Designing a minibinder against amicyanin

The starting design was a helical minibinder of 63 residues, set against a surface made mostly of loops on amicyanin, a small copper protein from Pseudomonadota.

Target sequence: MNITLIRQCARQLAIALAIKGLVGAMPSACAEEPAQQVAAVSAPVVSIDNFAFNKDTLTVPAGTKVTWTNHDDMLHTIVDETKSFKSDPLDSGDSFSHVFDKPGTYKYFCSLHPHMTGTIIVQ

Starting binder sequence: DDDEKFFRIFAKALKKSPALRAKYLEQIEKTGKAPKNRADFLEFMRENRAEFEEEIREIMKDD

All structures and binding effects described here were computed, and none was measured.

From binder helix 1, Phe7, Ala11 and Leu14 gathered around target Met74. Phe7 also touched target Asp73, which lay near the like charge of binder Glu4. Binder Lys15 rested on target Leu75 and Asp91 and formed a salt bridge with Asp94. From helix 2, Arg21, Tyr24 and Leu25 met target Leu112, and Tyr24 hydrogen-bonded to target His113. From helix 3, Arg38 engaged target Asn50 and Asp73, while Phe41 lay against target Phe51 and Met74.

1. The F41A mutant was predicted to bind the target far more strongly than the starting design. Alanine in helix 3 kept the contact with target Phe51 and gave up the one with Met74, while binder Arg38 gained packing against target Asp73. The ring may have crowded the interface, so that removing it let its neighbors settle. This mutant became the current lead.

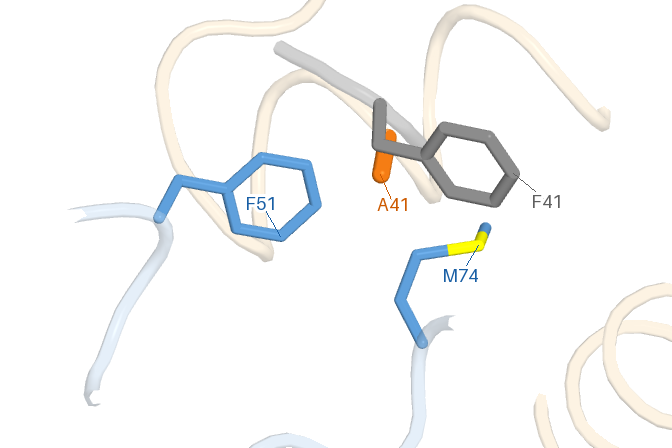
F41A beside target Phe51 and Met74, with the old side chain in gray, the new one in orange and target residues in blue. Dashes in these pictures mark polar contacts in a single prediction; the description keeps to bonds found in a majority of the models.

2. Following N37S, the binder was expected to bind more weakly than the current lead, and the mutation was dropped. Asparagine and serine both only grazed target Asn50 and Phe51 from the loop before helix 3, so the contacts did not explain the loss.

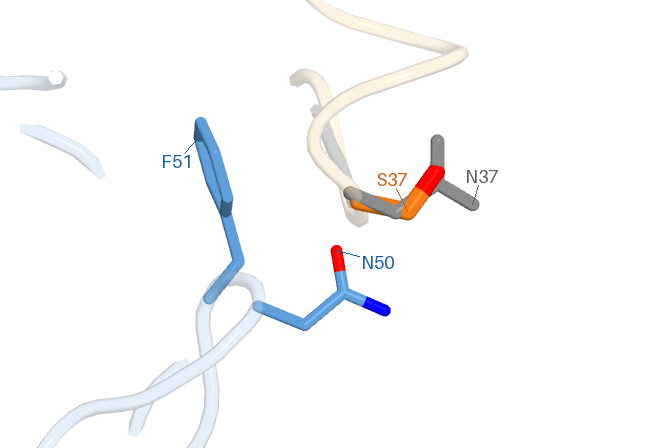
N37S with target Asn50 and Phe51.

3. Relative to the current lead, L25N was roughly neutral for predicted binding. Leucine in helix 2 had leaned on target Ser111 and Leu112, whereas asparagine hydrogen-bonded to the Ser111 backbone. The polar bond perhaps made up for the lost packing. With no clear gain, leucine stayed.

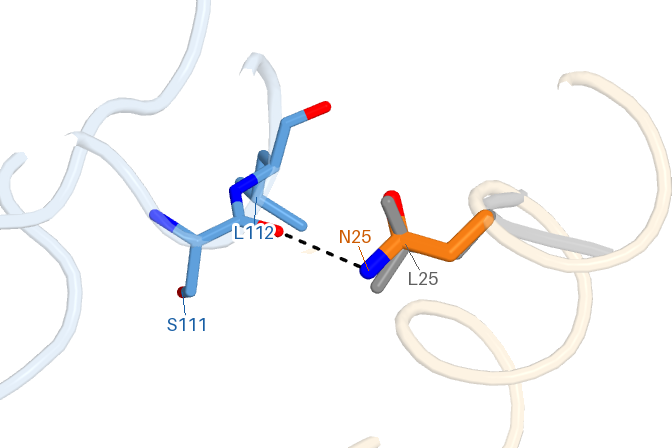
L25N with target Ser111 and Leu112.

4. In the model, the K36R mutant engaged the target far less strongly than the current lead did. Either loop residue lay against target His115, but with arginine, binder Tyr24 lost its packing on target His113. Binder Arg38 also lost its backbone hydrogen bond to target Asn50 and its packing on Asp73. The broader guanidinium group may have disturbed the fit despite preserving the charge, and it was not kept.

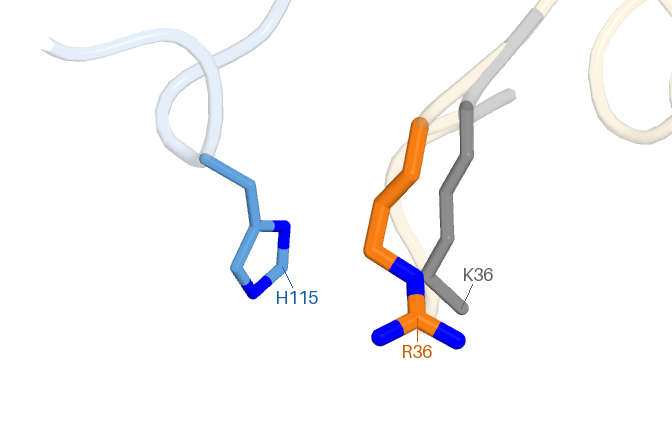
K36R next to target His115.

5. K36V yielded a binder predicted to grip the target far less firmly than the current lead. The mutant could not be placed reliably, so its contacts were unknown. A slender, flexible lysine possibly suited the space beside target His115 better than either short, branched valine or bulkier arginine. Binder Lys36 was retained.

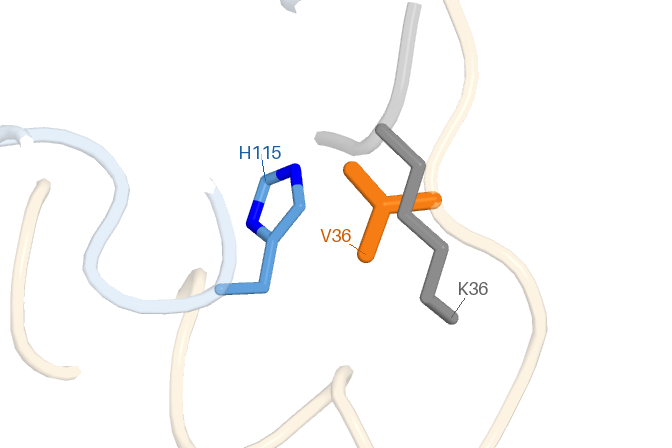
K36V laid onto the earlier design's pose, with target His115.

6. Relative to the current lead, L25F seemed to strongly disfavor the computed complex and was discarded. Leucine had touched target Ser111 and Leu112, but no dependable arrangement emerged with phenylalanine. Since asparagine had been tolerated, the ring may simply have been too large.

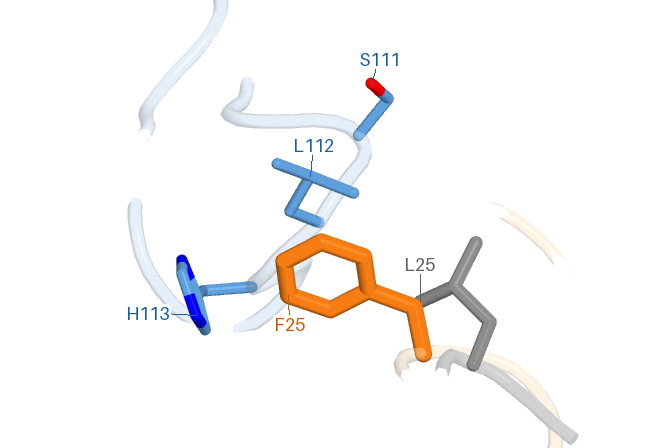
L25F overlaid on the earlier design's pose, with target Ser111, Leu112 and His113.

7. When the N37Q mutant was assessed, its predicted binding was far weaker than the current lead's. Asparagine had only brushed target Asn50 and Phe51, yet one extra methylene left the binder's placement uncertain. Together with the serine result, this suggested that binder Asn37 helped shape its own loop, and it remained in place.

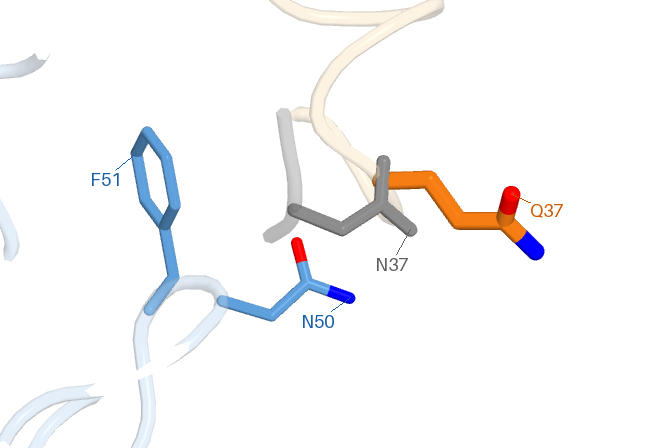
N37Q superimposed on the earlier design's pose, with target Asn50 and Phe51.

8. Following R21V, modelled binding fell far below that of the current lead. Arginine in helix 2 had spanned target Pro89 and Leu112, while valine reached only Leu112. Arginine's long hydrocarbon stem can cover nonpolar surface, and that reach probably mattered here. Arginine was kept.

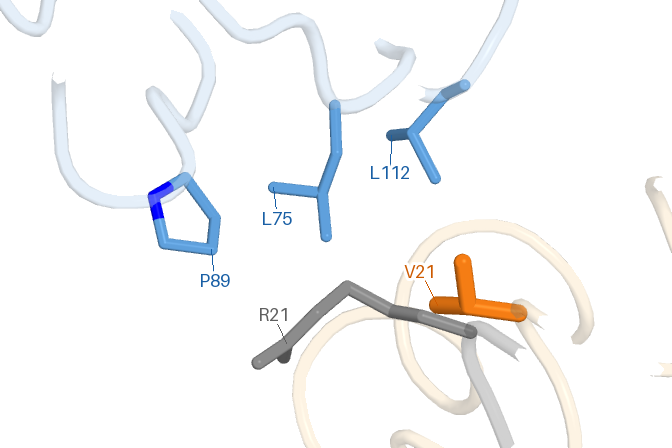
R21V with target Leu75, Pro89 and Leu112.

9. L14W was predicted to be highly detrimental to binding relative to the current lead. Leucine in helix 1 had touched target Met74, and tryptophan added Leu75 and Leu112. However, binder Tyr24 exchanged its contact with target Leu112 for one with Met74. The large indole apparently won its contacts by displacing a neighbor, and the mutation was rejected.

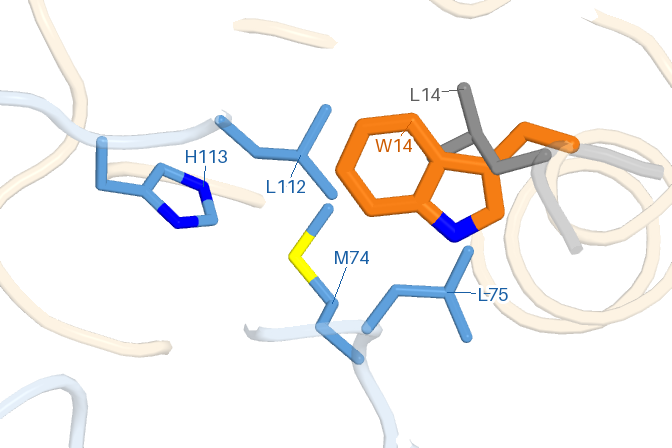
L14W among target Met74, Leu75, Leu112 and His113.

10. The L14M mutant was computed to engage the target more strongly than the current lead did. Methionine preserved the contact with target Met74 and added Leu75. Its flexible, unbranched chain plausibly followed this nonpolar patch without the crowding of tryptophan. The current lead became F41A/L14M.

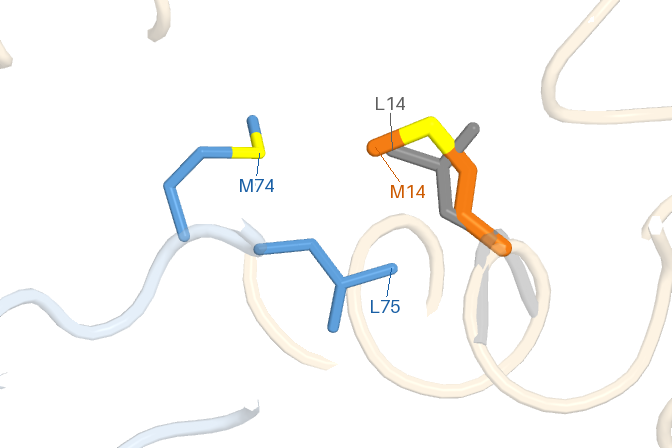
L14M with target Met74 and Leu75.

11. F7Y yielded a binder expected to hold the target far less firmly than the current lead. Tyrosine kept target Met74, left Asp73 and hydrogen-bonded to the Leu75 backbone. Other gains included a salt bridge from binder Arg8 to target Asp91, and binder Glu4 no longer sat near target Asp73. Yet binder Met14 and Lys15 lost their packing on target Met74 and Leu75, respectively. Accommodating the hydroxyl seemed to shift helix 1 at too high a cost, so phenylalanine stayed.

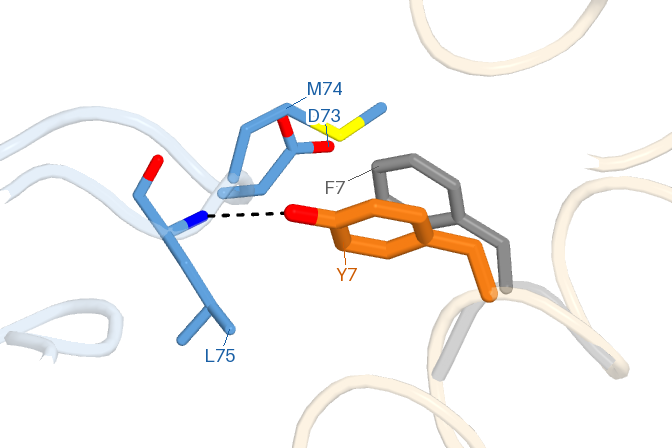
F7Y with target Asp73, Met74 and Leu75, the old binder laid onto the new pose.

12. Relative to the current lead, R38K appeared to disfavor complex formation in the prediction and was set aside. Lysine preserved the backbone hydrogen bond to target Asn50 and the salt bridge with Asp73, but no longer packed against Asp73. Arginine's flat guanidinium group thus seemed to contribute shape as well as charge.

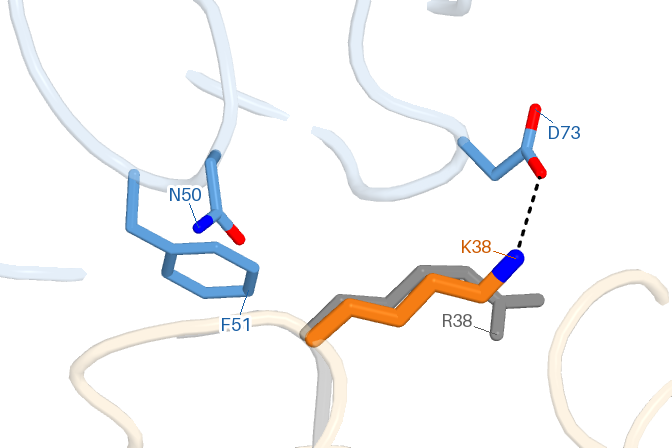
R38K with target Asn50, Phe51 and Asp73.

13. The A11S mutant was predicted to bind about as strongly as the current lead. In that lead, alanine only skimmed target Asp73, Met74 and Leu75. Serine settled against Met74 and hydrogen-bonded to target Asp91 and the Leu75 backbone, while binder Arg21 also reached Leu75. The cost of stripping water from the hydroxyl may have cancelled these gains. The mutation was not carried forward.

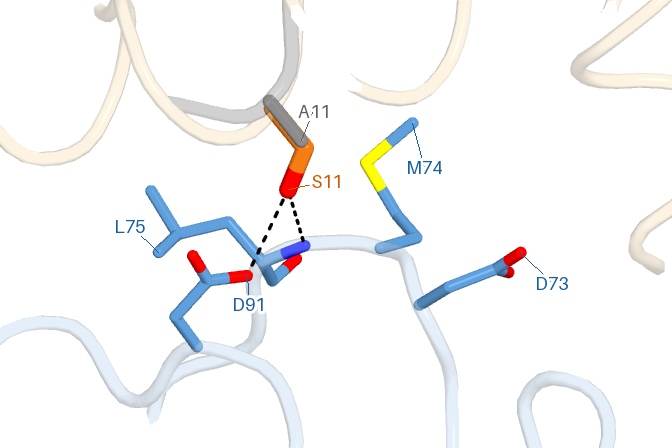
A11S with target Asp73, Met74, Leu75 and Asp91.

14. Following A34F, computed binding was weaker than that of the current lead. This loop alanine had made no lasting target contact. Phenylalanine reached target His115 and binder Leu25 gained target Pro114, but binder Lys36 lost its hold on His115. The ring was perhaps a poor substitute for the lysine there, and alanine was retained.

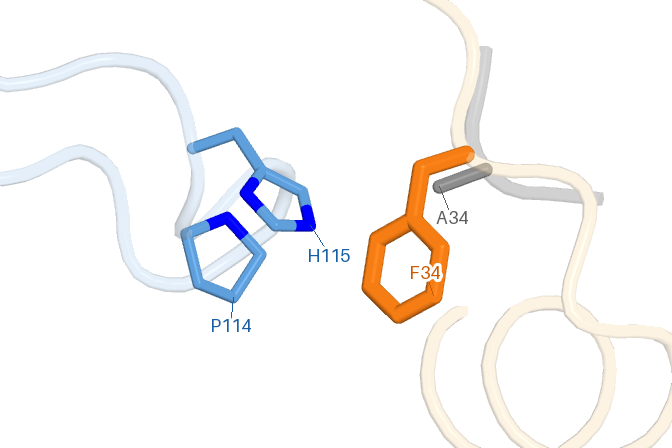
A34F near target Pro114 and His115.

15. Relative to the current lead, R38W was very harmful to predicted binding and was dropped. Tryptophan kept the backbone hydrogen bond to target Asn50, spread over Asn50, Phe51, Asp72 and Asp73, and hydrogen-bonded to Asp72. The salt bridge with Asp73 vanished, as did that residue's contact with binder Phe7. Wider coverage apparently could not replace a positive charge at this acidic patch.

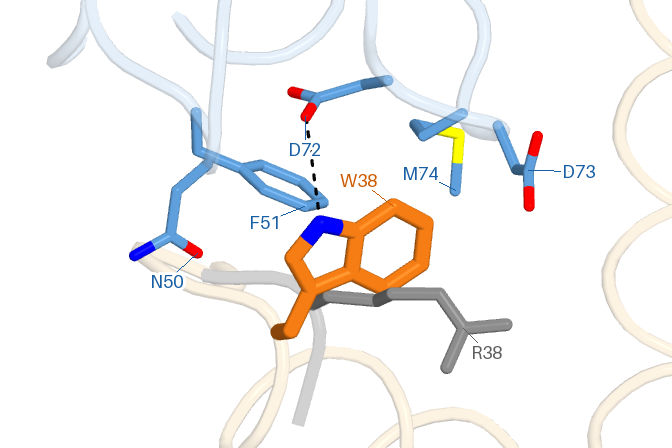
R38W with target Asn50, Phe51, Asp72, Asp73 and Met74.

16. As modelled, the R38A mutant engaged the target far less strongly than the current lead did. Of arginine's contacts, only the backbone hydrogen bond to target Asn50 survived. Binder Phe7 also lost target Asp73, and separating binder Glu4 from that like charge did not rescue the design. This again suggested that the salt bridge mattered, and arginine stayed.

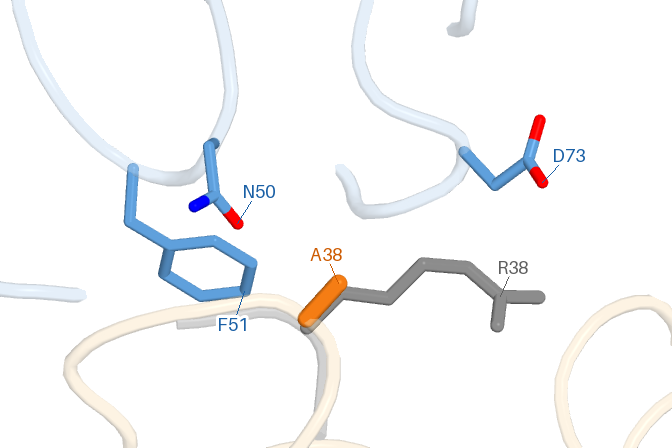
R38A with target Asn50, Phe51 and Asp73.

The best design overall was F41A/L14M. It was predicted to bind far better than the starting design, and its interface was modelled with confidence.

Final binder sequence: DDDEKFFRIFAKAMKKSPALRAKYLEQIEKTGKAPKNRADALEFMRENRAEFEEEIREIMKDD

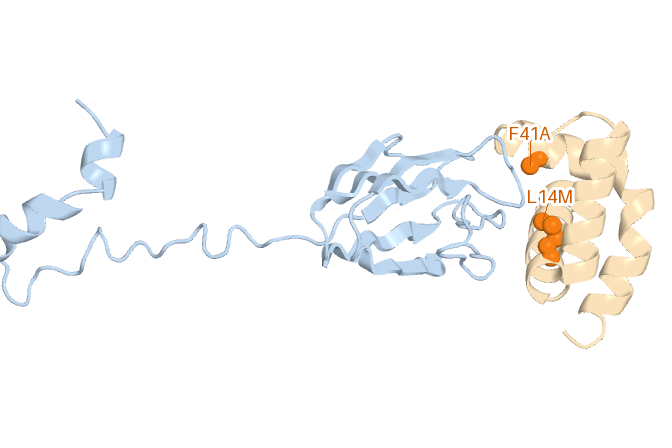
The whole final complex, with the target in pale blue, the binder in pale orange and the side chains changed by F41A/L14M as orange spheres.

The predictions favored a binder that covered target Phe51, Met74, Leu75 and Leu112 without crowding them. On the binder, that meant a small side chain at position 41, a flexible nonpolar methionine at 14 and phenylalanine at 7, with Met45 also resting on target Met74. They favored arginine at 38 to pair with target Asp73, a long arginine at 21 to span target Pro89 and Leu112, and a loop holding Lys36 and Asn37. Binder Lys15 and Tyr24 supplied polar links to target Asp94 and His113, though neither was mutated.

Small polar residues were tolerated at binder positions 11 and 25 without clear benefit. The predictions argued against aromatic bulk at 14, 25, 34, 38 and 41, against removing the charge at 38, and against gaining new contacts at the expense of those that neighboring residues already made.